Designing a minibinder for a Halieaceae antirestriction protein

A greasy patch surrounded by charges asks two things of a binder: cover the hydrocarbon closely, and give the polar groups around it either partners or access to water. This site on an antirestriction protein from Halieaceae poses that problem, with leucine, proline and phenylalanine lying among lysines and acidic side chains.

Target sequence: MSVQQKVVFYAARPTRFGAILEDAPISRRLVREDQRLGFFPKYAGKYFLQLEAMIFQTMDRLCPDYNGGMWDMWELSNGGCYLSPDLPDNQVRMVCEGNCFEGTLSTDAAGIVISLVAINHLAWSVPEPEHFNTLFYALREWALEHAECQDILRAID

Starting minibinder, 67 residues: QPPLSPEERRKLMKAIAAAIEARYAEADEDGESEEAVEEAVRSMRFVQDGGTLTIEDDAGVFRLEVQ

Predicted starting complex, target first:
Amino acid sequence: MSVQQKVVFYAARPTRFGAILEDAPISRRLVREDQRLGFFPKYAGKYFLQLEAMIFQTMDRLCPDYNGGMWDMWELSNGGCYLSPDLPDNQVRMVCEGNCFEGTLSTDAAGIVISLVAINHLAWSVPEPEHFNTLFYALREWALEHAECQDILRAID
Amino acid sequence: QPPLSPEERRKLMKAIAAAIEARYAEADEDGESEEAVEEAVRSMRFVQDGGTLTIEDDAGVFRLEVQ
Repeated sequence: MSVQQKVVFYAARPTRFGAILEDAPISRRLVREDQRLGFFPKYAGKYFLQLEAMIFQTMDRLCPDYNGGMWDMWELSNGGCYLSPDLPDNQVRMVCEGNCFEGTLSTDAAGIVISLVAINHLAWSVPEPEHFNTLFYALREWALEHAECQDILRAID
Repeated sequence: QPPLSPEERRKLMKAIAAAIEARYAEADEDGESEEAVEEAVRSMRFVQDGGTLTIEDDAGVFRLEVQ
């Protein structure tokens, strides 16, 4: 099993001379073992079981070779969140039929895709979707700086 | 800390659901807006220690023991 390291991405920032504004860097942290039960309630409130179910349903649907396993839970400094599967090869085959995508992603990139898809599905399933739209775009900002950004965006298109 | 059994995990998840439901019931009695209670619930922190769940929110810290 590999260990994910904290990754910090930088968006363009304003210089101290004020010529161009840059976003603050987004960082992530791994959720501690004793806080894992609180992860879904924190991000989904009363819909926490539905978000959990949607994430794992989405993993099963998009990743034909997936047979269960442990997941890392990630919190983003901009308020976003996602899960990544902890798999031996740190990669997974993903098939997104609706988007005509098939490819192999790192487990981190696959987790981002799965979480974006799941959050979007939940947003369409609730009467007041604004919170989940905010989560979606917070995670999308992280995805835009990812080394596998092109594959992530293709998978969720 | 000893690992949770699947049964212990399920009991703690049910305790979390019950705490959230109780918070909504309190909001209904007190006339809080739905937006305010939703923000309060998302601000709750649930910390697991064996079969014990600690709930932290703006009002205080509570401990629930699950049998």

The binder's first helix lays Leu12, Met13, Ile16, Ala17 and Ile20 across the patch formed by target Leu37, Pro41 and Phe48. Its second helix reaches target Gly45, Lys46 and His131, while its first strand runs past target Asp34 and Gly38.

All structures and binding effects here are computational predictions, not observations. Each candidate is made from the best design so far and compared with it.

1. R42H is predicted to diminish binding. In the binder's second helix, Arg42 rests against target His131. Histidine keeps that contact, touches target Ala44 and forms a hydrogen bond to the backbone of target Lys42. These added contacts do not explain the loss, a reminder that a busier interface need not be a better one. Arginine stays.

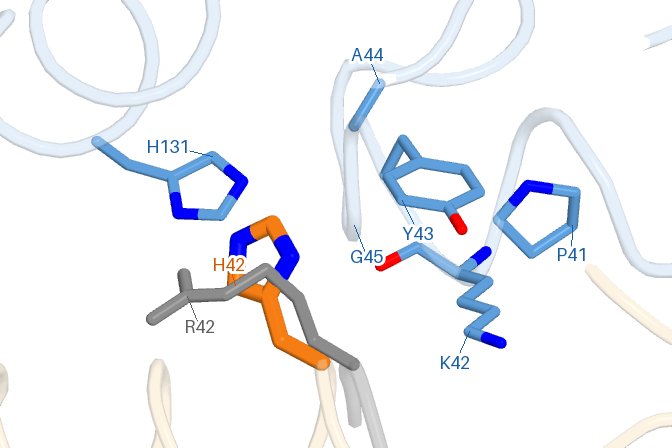
R42H near target Lys42, Ala44 and His131, with the old side chain in gray, the new one in orange and target residues in blue. Each close-up shows one of several predicted models, with close polar atoms joined by dashes; only those that persist from model to model count as bonds in the text.

2. A17Y+R45Y underperforms badly in silico and is dropped. Binder Ala17, in the first helix, sits against target Phe48, while Arg45 on the strand has no steady partner. The altered binder cannot be placed reliably. A tyrosine may be too large for a space that suits a methyl group, but either change could be responsible.

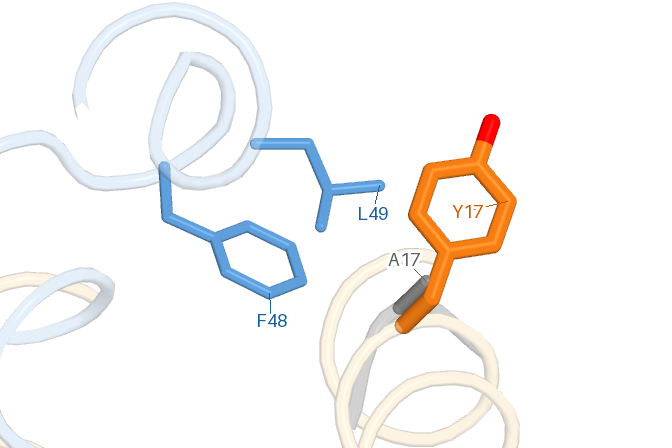
A17Y beside target Phe48 and Leu49, with the candidate overlaid on the earlier pose.

3. L12I+F46V is inferior by the score, so neither change is kept. Leu12 in the binder's first helix touches target Leu37, and Phe46 on its strand covers target Gly38 and Pro41. Both replacements are hydrophobic, but they branch closer to the backbone, and valine has much less reach than phenylalanine. Looser packing is plausible, although the new contacts are uncertain.

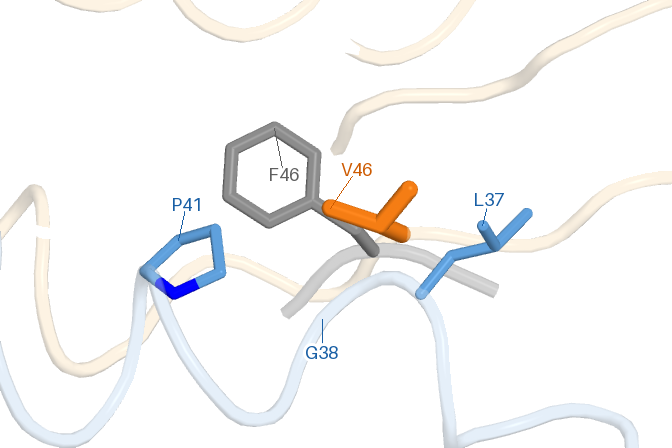
F46V with target Leu37, Gly38 and Pro41.

4. I20V+E38D is computed to be unfavorable and is set aside. Binder Ile20, in the first helix, lies against target Lys46 and Phe48, while Glu38 in the second sits near the like charge of target Glu128. No dependable pose emerges. Each change removes a carbon, so the pair may sacrifice packing while leaving the repelling charge in place.

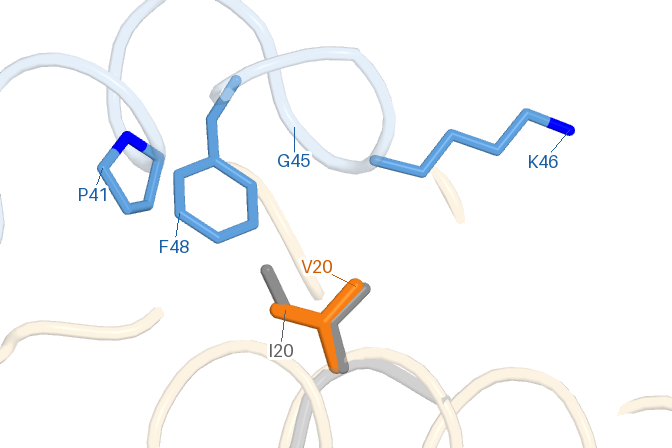
I20V superimposed on the earlier pose, near target Pro41, Lys46 and Phe48.

5. R9D+Q48F is predicted to be very harmful and goes no further. Arg9 in the binder's first helix forms a salt bridge with target Glu52. On the strand, binder Gln48 touches target Leu37 and shares a backbone hydrogen bond with target Asp34. Aspartate could turn attraction into repulsion, and phenylalanine might displace the strand, but the resulting geometry is too uncertain to tell.

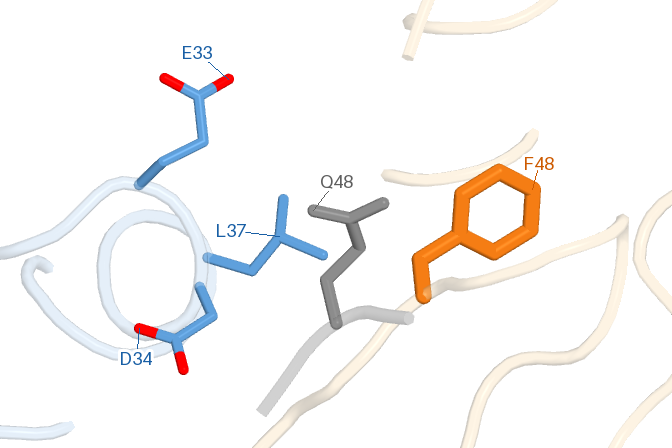
Q48F alongside target Glu33, Asp34 and Leu37.

6. With I16V+R45H, predicted binding falls sharply, and the starting design stands. Binder Ile16 reaches from the first helix to target Leu37, Pro41 and Phe48, the heart of the hydrophobic patch, whereas binder Arg45 has no lasting contact. A cavity left by the shorter valine is the natural suspect, though the changes are not separated and the binder's placement is unresolved.

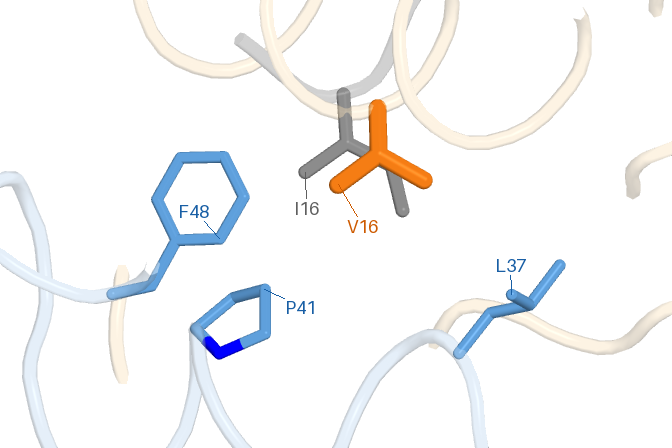
I16V among target Leu37, Pro41 and Phe48.

7. R9M+E34Q is far inferior by the score and is discarded. It neutralizes the binder's side of the salt bridges from Arg9 to target Glu52 and from second-helix Glu34 to target Lys46. Glutamine should also ease repulsion from target Glu128, but perhaps that cannot repay the lost attractions. There is no trustworthy pose against which to check this.

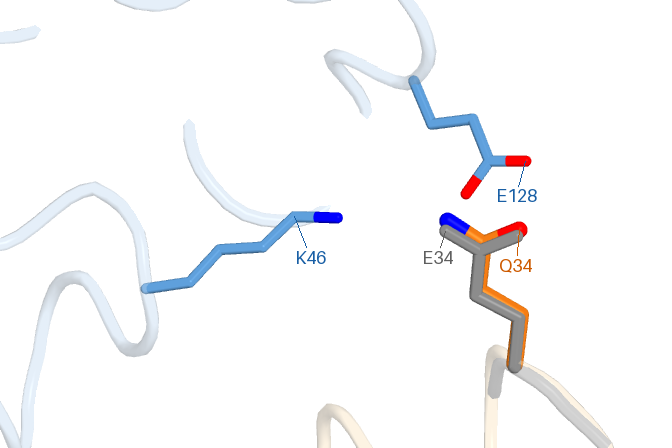
E34Q with target Lys46 and Glu128, shown on the earlier design's pose.

8. L4F+Y24F is computed to be strongly unfavorable, and both changes are left behind. Binder Leu4, in the opening loop, touches target Leu37, and Tyr24 in the first helix leans on target Lys46. Where the new rings settle is unclear. Extra bulk in the loop could be costly, as could losing a hydroxyl near a charged lysine.

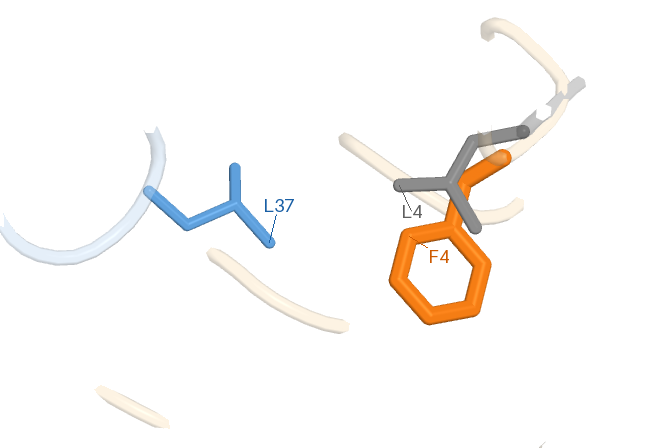
L4F next to target Leu37, laid over the earlier pose.

9. I20F is predicted to diminish binding greatly. Binder Ile20 fits against target Lys46 and Phe48, and with phenylalanine there the complex has no well-defined arrangement. This time the effect belongs to a single change. A rigid ring probably overfills the space, however appealing an aromatic partner for Phe48 may seem. Isoleucine is retained.

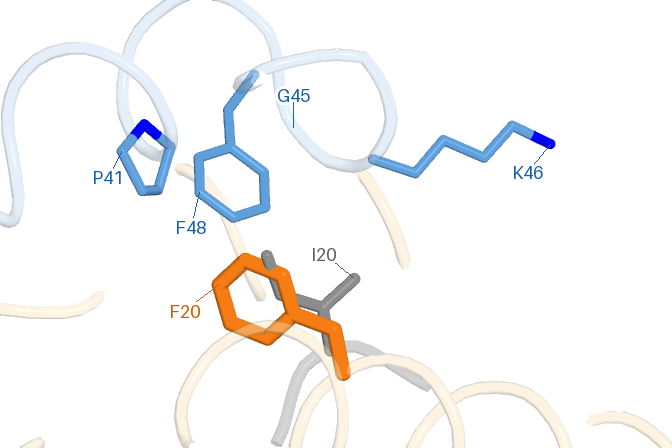
I20F overlaid on the earlier pose, with target Pro41, Gly45, Lys46 and Phe48.

10. M13Q is predicted to boost binding. In the binder's first helix, Met13 touches target Leu37 and Phe48. Glutamine gives up Leu37, keeps Phe48, and adds contact with target Leu49 and a hydrogen bond to target Glu52. It seems to suit the border of the patch, where its carbon stem can pack while its amide meets an acid. This becomes the best design so far.

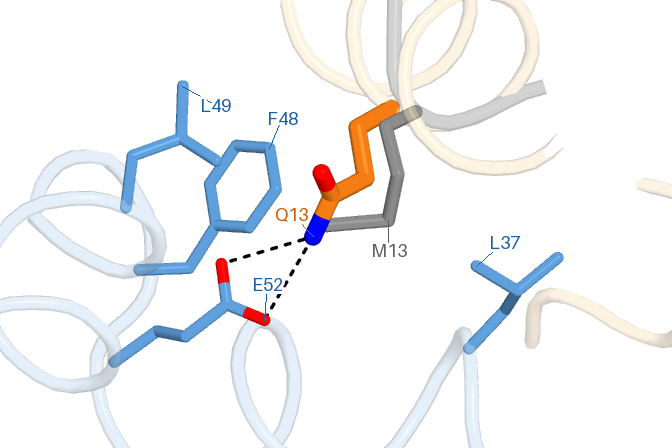
M13Q amid target Leu37, Phe48, Leu49 and Glu52.

11. P3K+Q13N underperforms by a wide margin in silico and is not kept. Binder Pro3, in the opening loop, only grazes target Glu33, while Gln13 both packs and bonds to the target. Asparagine offers the same amide on a shorter stem and may fall short of target Glu52. Losing proline could also loosen the loop, and no reliable structure settles the matter.

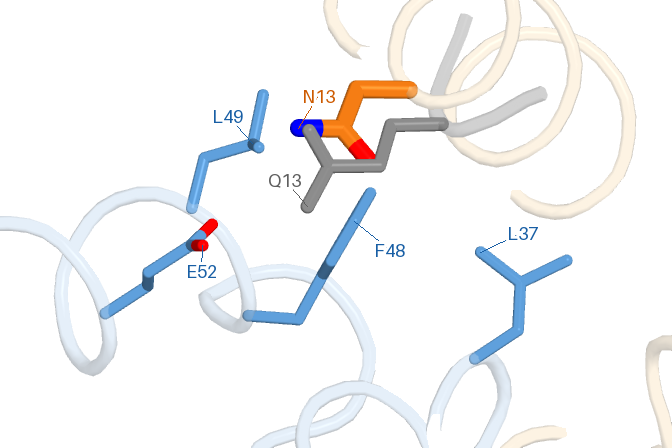
Q13N with target Leu37, Phe48, Leu49 and Glu52.

12. Q13M+Y24F is predicted to be highly harmful, so binder Gln13 and Tyr24 remain. Methionine cannot replace glutamine's hydrogen bond to target Glu52, and phenylalanine removes the hydroxyl from the ring beside target Lys46. This candidate amounts to the starting design with only Y24F, yet it cannot be positioned with confidence, which suggests that the hydroxyl matters too.

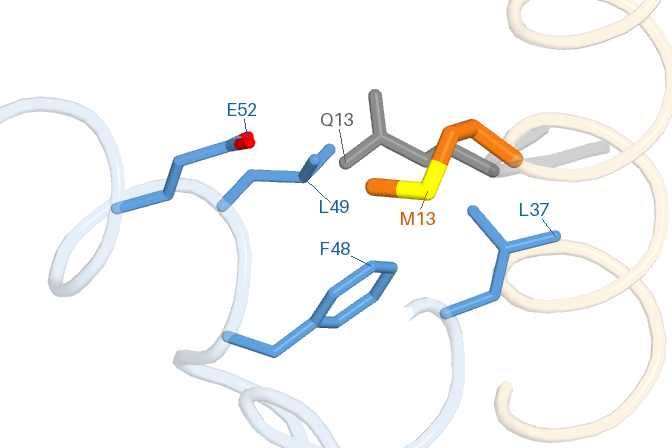
Q13M near target Leu37, Phe48, Leu49 and Glu52.

13. R9T+V47Y outperforms the best design so far in silico, and both changes carry forward. Binder Thr9 has no steady partner, so the salt bridge to target Glu52 is gone. On the strand, Tyr47 meets target Gln35, where valine met Asp34. Elsewhere, binder Arg45 gains contact with target Lys42, and binder Leu4 leaves target Leu37. A better-seated strand may outweigh the lost bridge, but neither change can be credited alone.

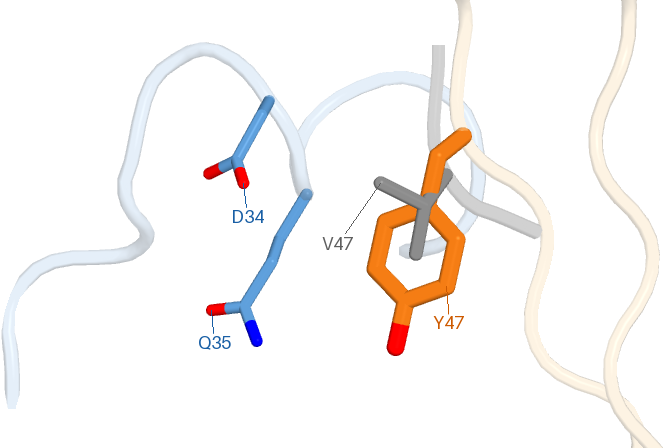
V47Y beside target Asp34 and Gln35.

14. T9Y+R42Y is computed to be favorable and becomes the best design so far. Unlike threonine, binder Tyr9 reaches target Leu37 and Glu52, forming a hydrogen bond with the latter. Binder Tyr42 keeps arginine's contact with target His131, spreads over target Tyr43, Ala44 and Gly45, and bonds to the Ala44 backbone. Both places appear to suit a broad ring with a polar tip, though their shares of the gain are unknown. Binder Pro3 also settles against target Glu33, while binder Phe46 loses target Gly38.

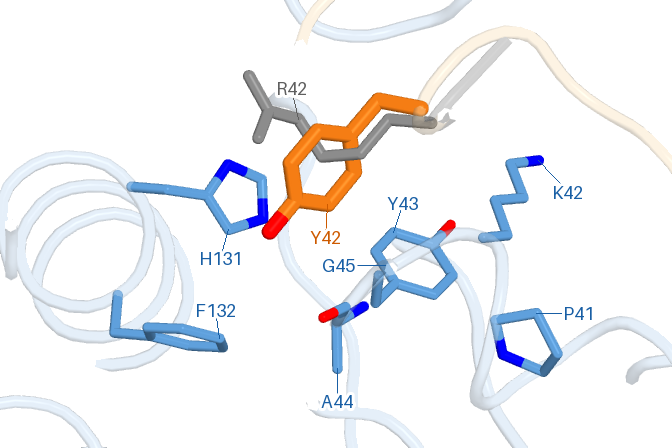
R42Y with target Tyr43, Ala44, Gly45 and His131, the old binder laid onto the new pose.

15. By the score, I20V+Y47P is far inferior, and it is dropped. Valine again trims binder Ile20 where it meets target Lys46 and Phe48. Binder Tyr47 by now only brushes target Asp34, Gln35 and Leu37, but proline removes a backbone hydrogen bond donor and often distorts strands. Both changes could contribute, and the new arrangement is uncertain.

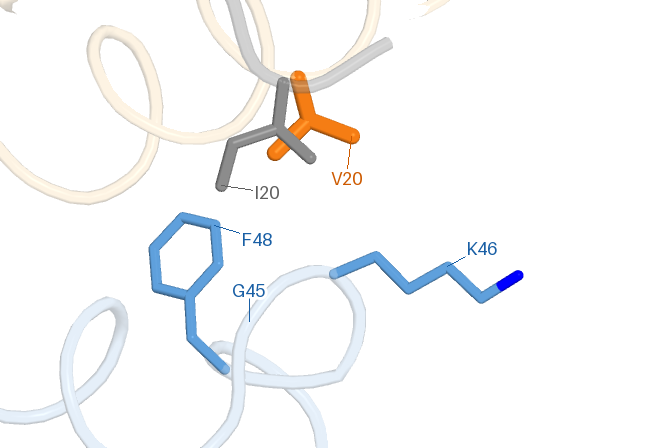
I20V placed on the earlier pose, near target Gly45, Lys46 and Phe48.

16. L12Y is predicted to be harmless, with no clear benefit. Tyrosine rests on target Leu37 just as binder Leu12 does. This spot on the first helix apparently has room for a ring, but the added bulk and hydroxyl find no new partner. Leucine stays.

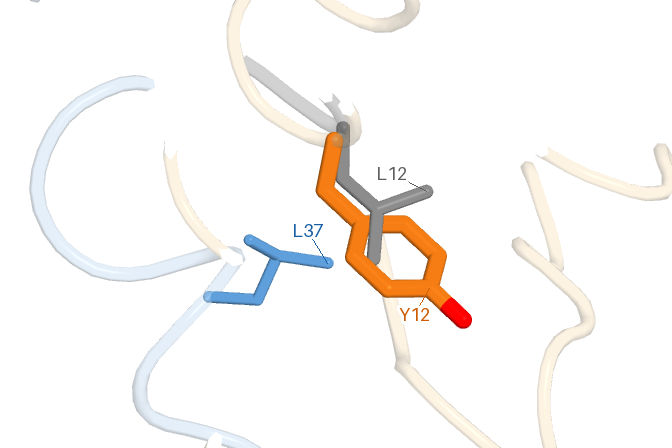
L12Y next to target Leu37.

17. Y9R+Y47T comes out about level in silico and is not adopted. Binder Arg9 restores the salt bridge to target Glu52 in place of tyrosine's packing and hydrogen bond, and Thr47 sits against target Asp34. Binder Phe46 regains target Gly38, while binder Pro3 loses target Glu33. The exchanges may be near equivalents, or a gain at one position may offset a loss at the other.

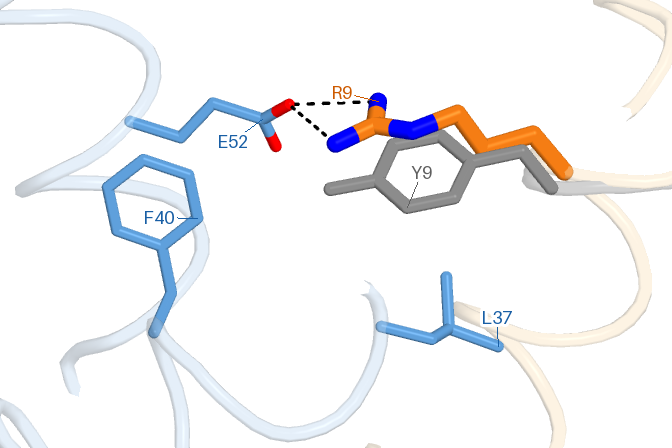
Y9R with target Leu37, Phe40 and Glu52.

The best design overall is candidate 14, which carries R9Y+M13Q+R42Y+V47Y relative to the start. It is predicted to bind far better than the starting design, and its interface is modelled with confidence.

Final sequence: QPPLSPEEYRKLQKAIAAAIEARYAEADEDGESEEAVEEAVYSMRFYQDGGTLTIEDDAGVFRLEVQ

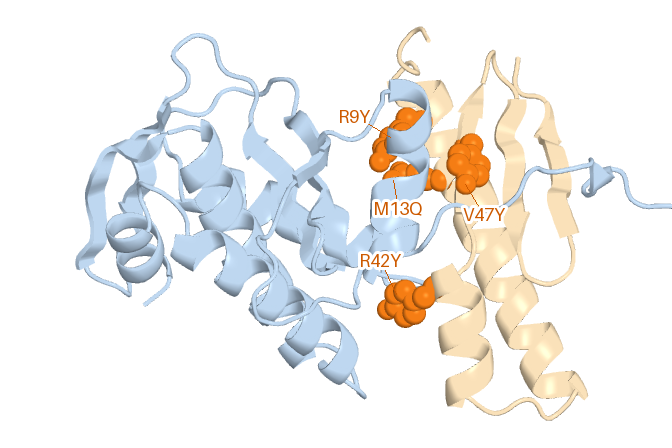
The final complex, with the target in pale blue, the binder in pale orange and the side chains that differ from the start as orange spheres.

For this target, the predictions favor a closely fitted hydrophobic center. Binder Leu12, Ile16, Ala17, Ile20 and Phe46 cover target Leu37, Pro41 and Phe48, flanked by binder Tyr24 on target Lys46 and binder Val41 on target Gly45. Position 12 accepts leucine or tyrosine, but phenylalanine at 20 is strongly disfavored, and Tyr24 probably needs its hydroxyl. Valine at 16, 20 or 46, tyrosine at 17 and proline at 47 also look risky, though each appears only alongside another change.

Around that center, the predictions favor side chains that both pack and form hydrogen bonds. Binder Gln13, reaching target Glu52, is the clearest case. Tyr42 appears to play a similar role at the target Ala44 backbone, although histidine at 42 underperforms despite a bond of its own. Position 9 can meet Glu52 with tyrosine or arginine, while an acid there is probably best avoided, and position 47 appears to accept tyrosine or threonine. Neither starting salt bridge survives in the final model, so what this site seems to want most is a snug nonpolar core bordered by polar groups with the reach to meet their partners.